# Designing an antibody Fv against a Paenibacillus XRE-family regulator

The target is a Paenibacillus transcriptional regulator with an XRE-family HTH domain.

Target sequence: MNATPAYLKNTLRSLRVRLGLSQKDAAKMLGISDATLRIWEEDSTKISQKKVWEIERIYYTKQDFIFFGPESAFSEILQRQAVLDKN

Starting Fv, each chain numbered sequentially: VH: EVQLVQSGAEVKKPGESLKISCKGSGYTFTNSWIGWVRQMPGKGLEWMGVINPGNSDTRYSPSFQGQVTISADKSISTAYLQWSSLKASDTAMYYCARSKMYGPGIYPNFEYDVWGKGTTVTVSS VL: QSVLTQPPSASGTPGQRVTISCSGSSSNIGPTLVYWYQQLPGTAPKLFIYRNFFRPSGVPDRFSGSKSGTSASLAISGLRSEDEADYYCAAEEYSSETLVFGTGTKVTVL

The two are predicted to dock like this:
């Protein structure tokens, strides 16, 4: 489930912004509170599989192209992938 | 300007084949999905299927799977709907419509923001 | 097998609010996005609501969409004679990634 290189993945925050959605509107579409979505955008590790399937539809993106984990770690993961690809 | 131009009205007999077309202009054809919608006389809208013209990824409504073929020729920005053997019950208006692609990992979306004017198909003996 | 059920008709006088329901299920409206299309007599359908409650440019703000659970609703406030048309909801059938239209509602302005 991790064949997709990190540079092809997007965080929940980036996918929402790409669609021009506020956190309020996106949370409404997902049937969750604004606070829950903010928590998920900071760290998407604990999202249920049922909600992941809904996120795929609502953000038009298959989960293989979504980064799940702490948002703050994403840049570090991308940096590691870029170094490995240069070799 | 974004447009979908559909081929002209068809009058056919049962058993004949038919291929109708939908030509897109004013946008990058391969950056959008093309869907097909049937409307029988006096009836509602029925979604038939959709194609990604860039890679030919195609989805059919269960009601139409095996009944029609949806295809596209991206070199001429055209999508097609075709029957190998028409029935009288195929008499209807057929619309094509497009929706923009969003996000990686290609999911069809159904925001049909541009529609063709329709192609009337009449099948009678 | 999936059906989005709408009332066959709705009516009002100019200035009234008309609401059109769209009843679906956990296999379609529940986990997916809802769209609404207007079809004026003799014309192609036109997108009026997308992503449950957004309006394309050019659609009057007296049209509003909402979704609750497995149902959706289109409201037309300040009904006008030009709103007389057929209205269709639509949603994805979740498991197959296909679309289903609702049964349609004819709105009549009295």
């Amino acid at each position: 489930m991790n064949a997709t290189p990190a540079y092809l993945k997007n965080t929940l925050r980036s996918l929402r912004v790409r669609l021009g959605l506020s956190q309020k509107d996106a949370a409404k579409m997902l049937g969750i509170s604004d606070a829950t979505l903010r928590i998920w955008e900071e760290d998407s590790t604990k999202i249920s599989q049922k909600k992941v399937w809904e996120i795929e539809r609502i953000y038009y993106t298959k989960q293989d192209f979504i980064f799940f984990g702490p948002e703050s770690a994403f840049s570090e993961i991308l940096q590691r992938q870029a170094v490995l690809d240069k070799n | 300007e974004v447009q979908l131009v559909q081929s002209g009205a068809e009058v056919k007999k049962p058993g004949e084949s038919l291929k109708i077309s939908c030509k897109g202009s004013g946008y990058t054809f391969t950056n959008s999905w093309i869907g097909w919608v049937r409307q029988m006389p006096g009836k509602g809208l029925e979604w038939m299927g959709v194609i990604n013209p860039g890679n030919s990824d195609t989805r059919y409504s269960p009601s139409f799977q095996g009944q029609v073929t949806i295809s596209a020729d991206k070199s001429i920005s055209t999508a097609y709907l075709q029957w190998s053997s028409l029935k009288a019950s195929d008499t209807a208006m057929y619309y094509c419509a497009r929706s923009k692609m969003y996000g990686p990992g290609i999911y069809p979306n159904f925001e049909y923001d541009v529609w063709g004017k329709g192609t009337t198909v009449t099948v009678s003996s | 097998q999936s059906v989005l059920t709408q009332p066959p008709s709705a009516s009002g006088t100019p200035g009234q609010r008309v609401t059109i329901s769209c009843s679906g299920s956990s296999s379609n409206i529940g986990p997916t996005l809802v769209y609404w299309y207007q079809q004026l007599p003799g014309t192609a359908p036109k997108l009026f609501i997308y992503r449950n409650f957004f309006r394309p440019s050019g659609v009057p703000d007296r049209f509003s969409g909402s979704k609750s659970g497995t149902s959706a609703s289109l409201a037309i406030s300040g009904l006008r004679s030009e709103d007389e048309a057929d209205y269709y909801c639509a949603a994805e059938e979740y498991s197959s990634e296909t679309l289903v239209f609702g049964t349609g509602t004819k709105v009549t302005v009295l």

Every structure, and every gain, loss or tie in binding, is a computed estimate rather than a measurement.

## The CDR-H3 loop and light CDR-L1

What happens when the starting design takes heavy G105R and light L33R?

Prediction: The candidate binds much more weakly, and no reliable pose emerges. In the parent, heavy G105 grazes target K62 and F65, while light L33 rests against target I58 and Y60. Long, charged side chains may suit neither a site beside a lysine nor a hydrophobic patch.

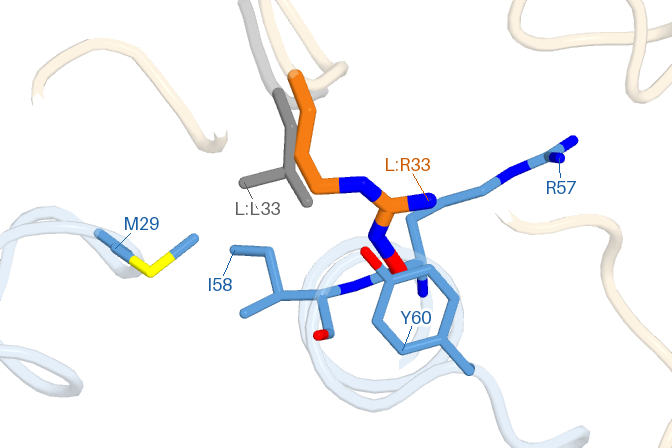
Light L33R near target M29, R57, I58 and Y60, with the old side chain gray, the new one orange and target residues blue. Here and below, any dashes link polar atoms that lie close in one sampled model; the text counts only contacts that most of the models share.

How does heavy G105Y/P108M fare?

Prediction: It diminishes binding. Heavy Y105 reaches target L8 and F65, but heavy M108 gives up the proline's faint contact with target Y60. Despite new hydrogen bonds to that tyrosine, light L33 leaves it, and heavy P104 leaves target T61 and F65. Replacing a glycine and a proline may disturb the loop's shape.

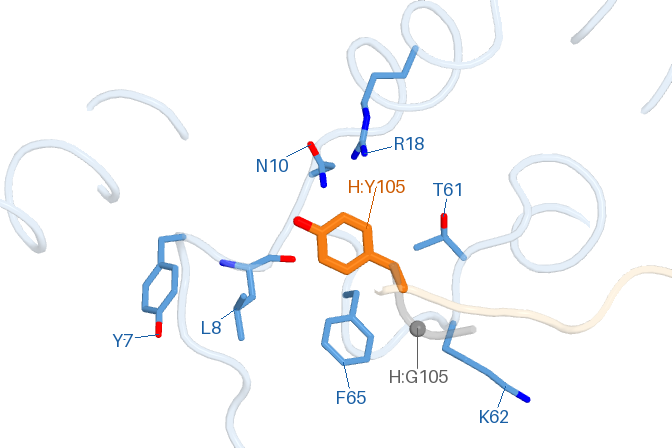
Heavy G105Y with target residues including L8, K62 and F65.

What does light L33W do alone?

Prediction: Binding is about unchanged, so the parent stays. The tryptophan keeps the leucine's contacts with target I58 and Y60, adds L21 and M29, and hydrogen-bonds to the I58 backbone. Other contacts form too, but hydrogen bonds from heavy Y107 to target R57 and heavy E111 to target Y60 disappear, perhaps cancelling the gains.

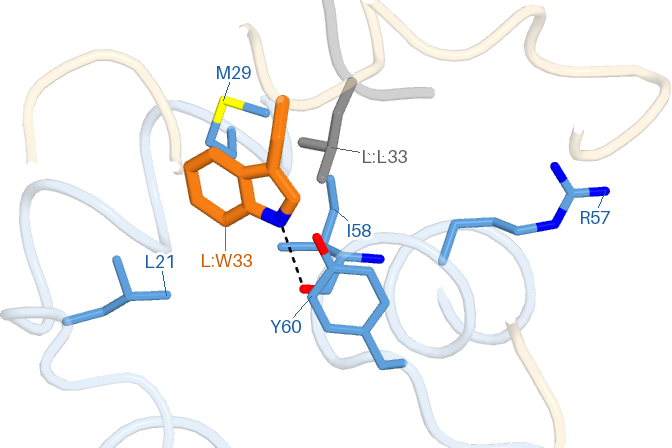
Light L33W among target L21, M29, R57, I58 and Y60.

## Light CDR-L2 and the contacts around target Y60

What follows from light R51N/F53V?

Prediction: Binding is far weaker, with no dependable pose. In the parent, light R51 hydrogen-bonds to the target L19 backbone and touches M29, while light F53 lies against target K28 and M29. The shorter replacements probably cannot span those distances.

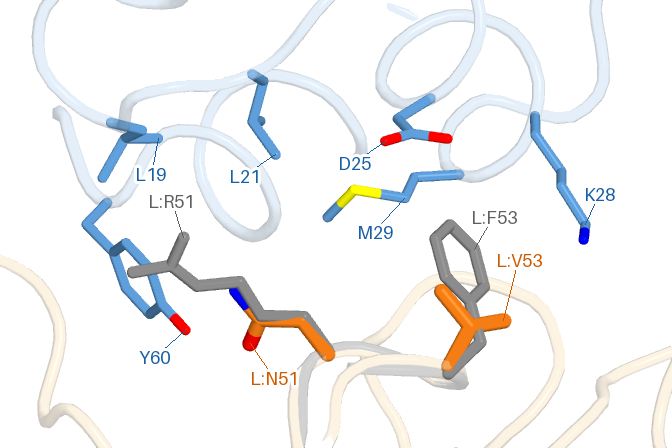
Light R51N/F53V overlaid on the parent's pose, near target L19, K28 and M29.

And heavy E111L with light N52T?

Prediction: This candidate binds more weakly. Leucine cannot make the hydrogen bond from heavy E111 to target Y60, and light T52 loses the asparagine's marginal contact with target M29. Heavy P104 and light L33 also shed contacts. The missing hydrogen bond is a plausible cause, though it is not tested alone.

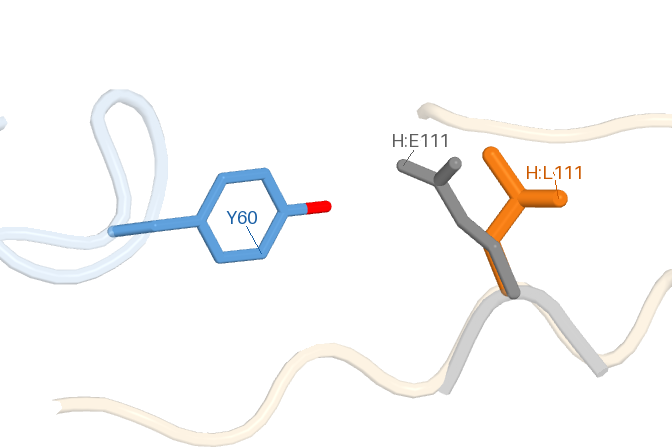
Heavy E111L beside target Y60.

Does heavy P104E/Y107Q alter binding?

Prediction: The effect is roughly neutral, and the parent is kept. Heavy position 104 trades packing on target T61 and F65 for a salt bridge with R18. Heavy Q107 still touches target Y60 and K62, but its hydrogen bond moves from R57 to the E56 backbone. Light E97 now pairs with target R57. These exchanges appear to balance.

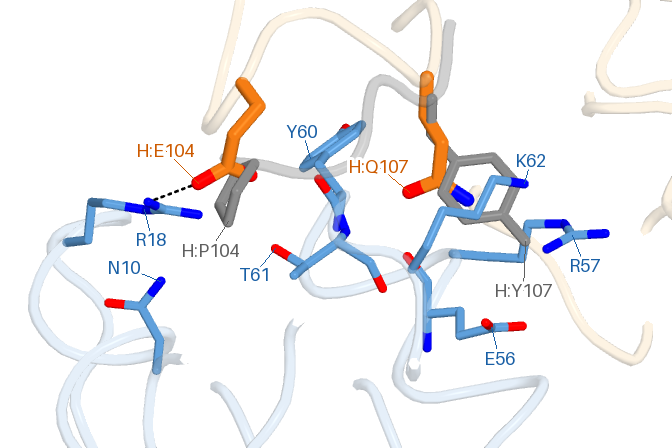
Heavy P104E/Y107Q with target residues including R18, E56, R57, Y60 and K62.

What comes of light F54R/Y94I?

Prediction: The pair diminishes binding. Light R54 forms a salt bridge with target D25 and touches M29, but loses the phenylalanine's contact with L21. Light I94 still packs against target W53 and R57, without the former backbone hydrogen bond to R57. The new charge pair seems insufficient to repay these losses.

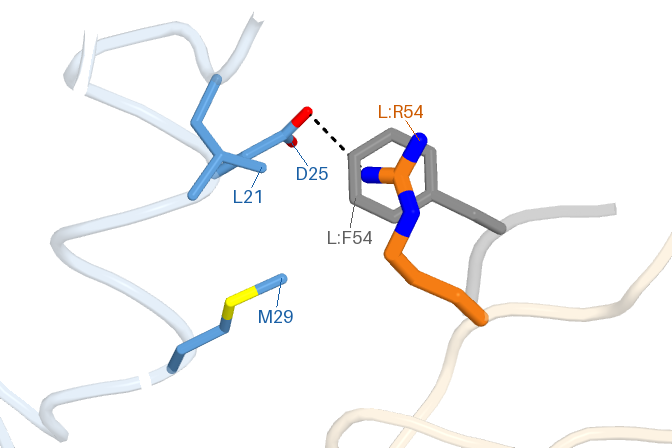
Light F54R near target L21, D25 and M29.

## The patch around target L19 and its neighbors

How does the design respond to heavy G103F with light Y35H?

Prediction: It binds more tightly and becomes the new parent. Heavy G103 only skims target R18, Y60 and T61, whereas the phenylalanine packs against L15, R18, L19 and Y60. Light position 35 scarcely meets target Y60 either way, and heavy P104 loses target T61 and F65. Covering the leucines with a nonpolar ring probably helps, though the substitutions are not separated.

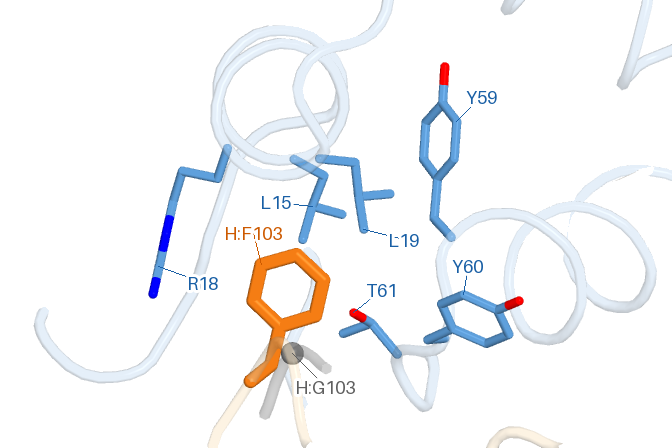
Heavy G103F among target L15, R18, L19, Y59, Y60 and T61.

What about light N52F/F54M?

Prediction: Binding stays about level, and neither substitution is kept. Both new side chains settle on target M29, which light N52 only brushed. In exchange, light position 54 releases target L21 and D25, and light L33 releases M29. Packing seems to be redistributed without net benefit.

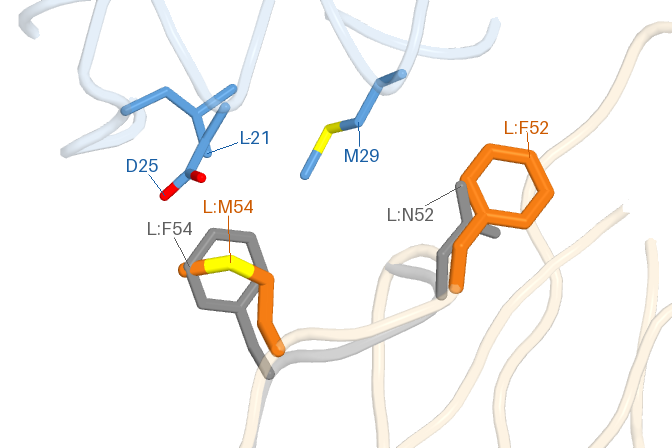
Light N52F/F54M near target L21, D25 and M29.

What is the effect of heavy Y102T with light F54N?

Prediction: Binding falls sharply, and the complex has no trustworthy pose. The parent's heavy Y102 covers target L19 and Y60, and its light F54 covers target L21 and D25. Small polar side chains probably leave the leucines poorly covered, but either substitution could dominate.

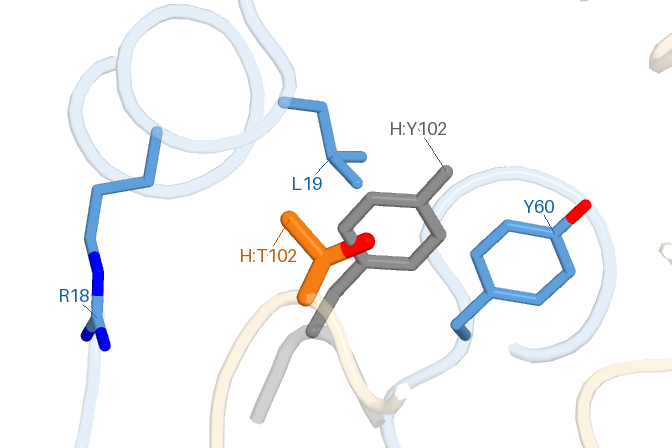
Heavy Y102T overlaid on the parent's pose, near target R18, L19 and Y60.

How does heavy E111L fare alongside light R51I?

Prediction: The candidate binds far more weakly and cannot be placed with confidence. These nonpolar side chains cannot reproduce the hydrogen bonds from heavy E111 to target Y60 and from light R51 to the target L19 backbone. Each position has now been changed in two weaker candidates, suggesting that these polar links matter.

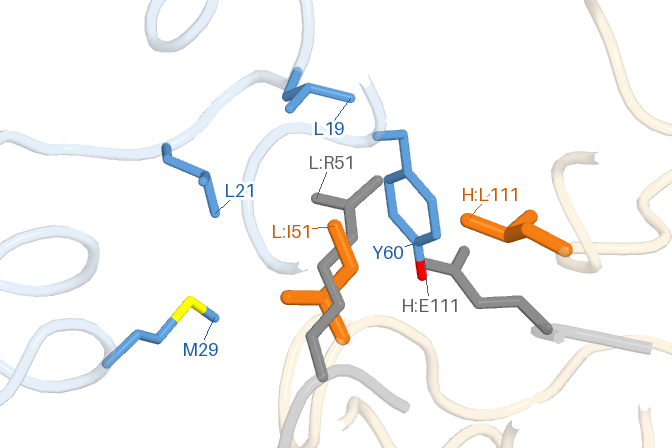
Heavy E111L and light R51I near target L19, L21, M29 and Y60.

What happens with heavy F103L and light F53L?

Prediction: They greatly diminish binding, leaving no convincing pose. In the parent, heavy F103 meets target L15, R18, L19 and Y60, and light F53 meets target D25, K28 and M29. Leucine is also hydrophobic, so a ring's shape and reach may matter at one or both sites.

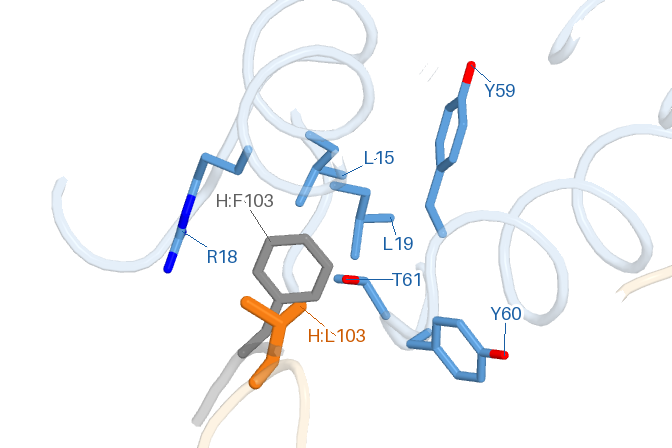
Heavy F103L with target residues including L15, R18, L19 and Y60.

Where does heavy F103Y/N109E lead?

Prediction: To much weaker binding. Heavy Y103 retains only target R18, losing L15, L19 and Y60. Heavy E109 packs against target Y60 as the asparagine did, while light L33 loses that contact. The added hydroxyl may fit poorly among the leucines, although the new charge could also contribute.

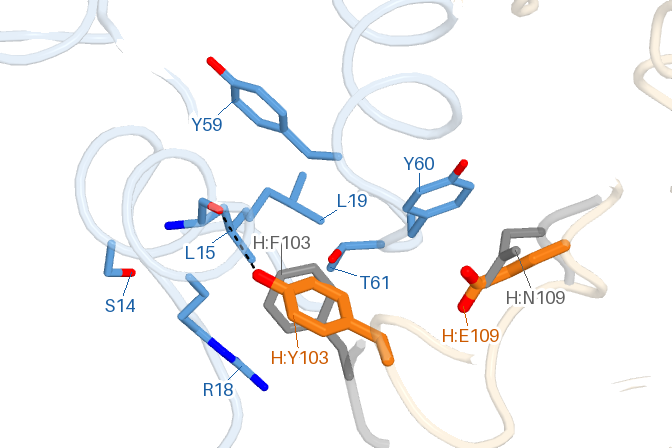
Heavy F103Y/N109E with target residues including L15, R18, L19 and Y60.

## The target stretch from E56 to K62

What does heavy Y107T do together with light L33W?

Prediction: The pair boosts binding and is carried forward. Heavy T107 keeps target Y60 but releases R57 and K62. Light W33 adds target L21 and a hydrogen bond to the I58 backbone to the leucine's contacts. Light E97 gains packing on target R57, while light R51 and F53 lose target M29. Since light L33W alone was neutral in the starting design, the gain may depend on the threonine or on the substitutions adopted in between.

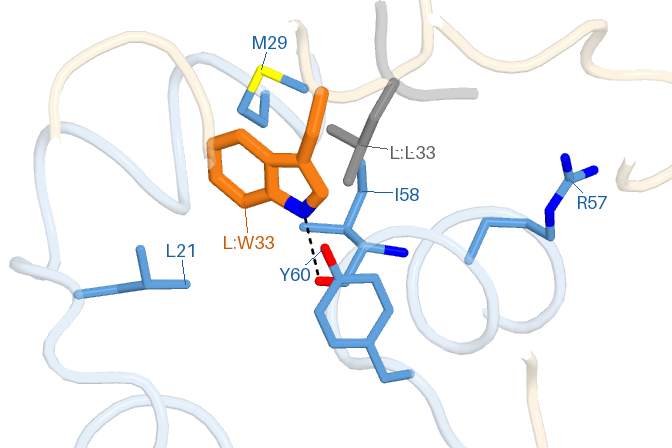
Light L33W with target L21, M29, R57, I58 and Y60.

What does heavy I106A change?

Prediction: The candidate binds more tightly and replaces the parent. The isoleucine only grazes target K62, and the alanine only grazes Y60 and K62, so direct contacts explain little. Next door, heavy T107 gains hydrogen bonds to the target E56 and Y60 backbones, and heavy P104 reaches target L8. Heavy F103 loses target Y60, and light E97 loses a salt bridge with target K62. Less bulk may let the loop settle against the target's main chain.

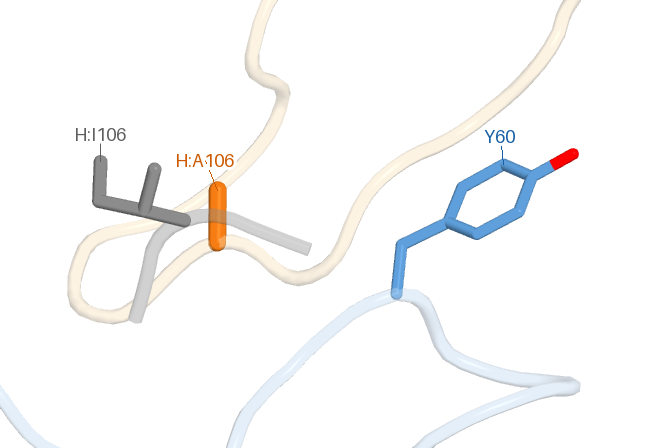
Heavy I106A near target Y60.

## The whole interface

The best design carries heavy G103F/I106A/Y107T and light L33W/Y35H. It is predicted to bind far more tightly than the starting Fv, with a confidently modelled interface.

Final sequence: VH: EVQLVQSGAEVKKPGESLKISCKGSGYTFTNSWIGWVRQMPGKGLEWMGVINPGNSDTRYSPSFQGQVTISADKSISTAYLQWSSLKASDTAMYYCARSKMYFPGATPNFEYDVWGKGTTVTVSS VL: QSVLTQPPSASGTPGQRVTISCSGSSSNIGPTWVHWYQQLPGTAPKLFIYRNFFRPSGVPDRFSGSKSGTSASLAISGLRSEDEADYYCAAEEYSSETLVFGTGTKVTVL

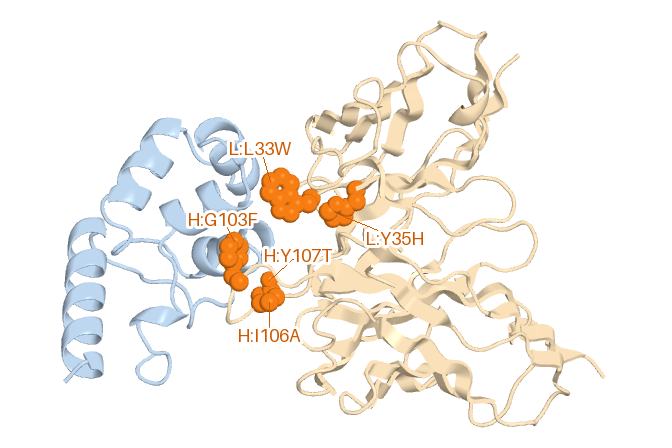
The final complex, with the target pale blue, the binder pale orange and side chains that differ from the start as orange spheres.

What does this target want from a binder?

The predictions favor surrounding target Y60 with heavy Y102, T107, N109 and E111 and light W33 and R51, with heavy E111 supplying a hydrogen bond. They favor rings on the nonpolar patches: heavy F103 on target L15 and L19, heavy Y102 on L19, and light W33 on L21, M29 and I58. Light F53 and F54 line the edge around target L21 and D25, although methionine at light 54 is tolerated alongside light N52F.

Polar contacts complete the site. Light R51 reaches the target L19 backbone, and light E92, Y94 and E97 engage target R57, the glutamates through salt bridges. Small residues at heavy 105 to 107 appear to suit close backbone pairing with target Y60 to K62.

The predictions disfavor bulk at heavy 105, arginine at light 33, leucine or tyrosine at heavy 103, a small polar residue at heavy 102, and losing the hydrogen-bonding groups of heavy E111 or light R51. Each of these warnings comes from paired substitutions, so the share belonging to any one position remains uncertain.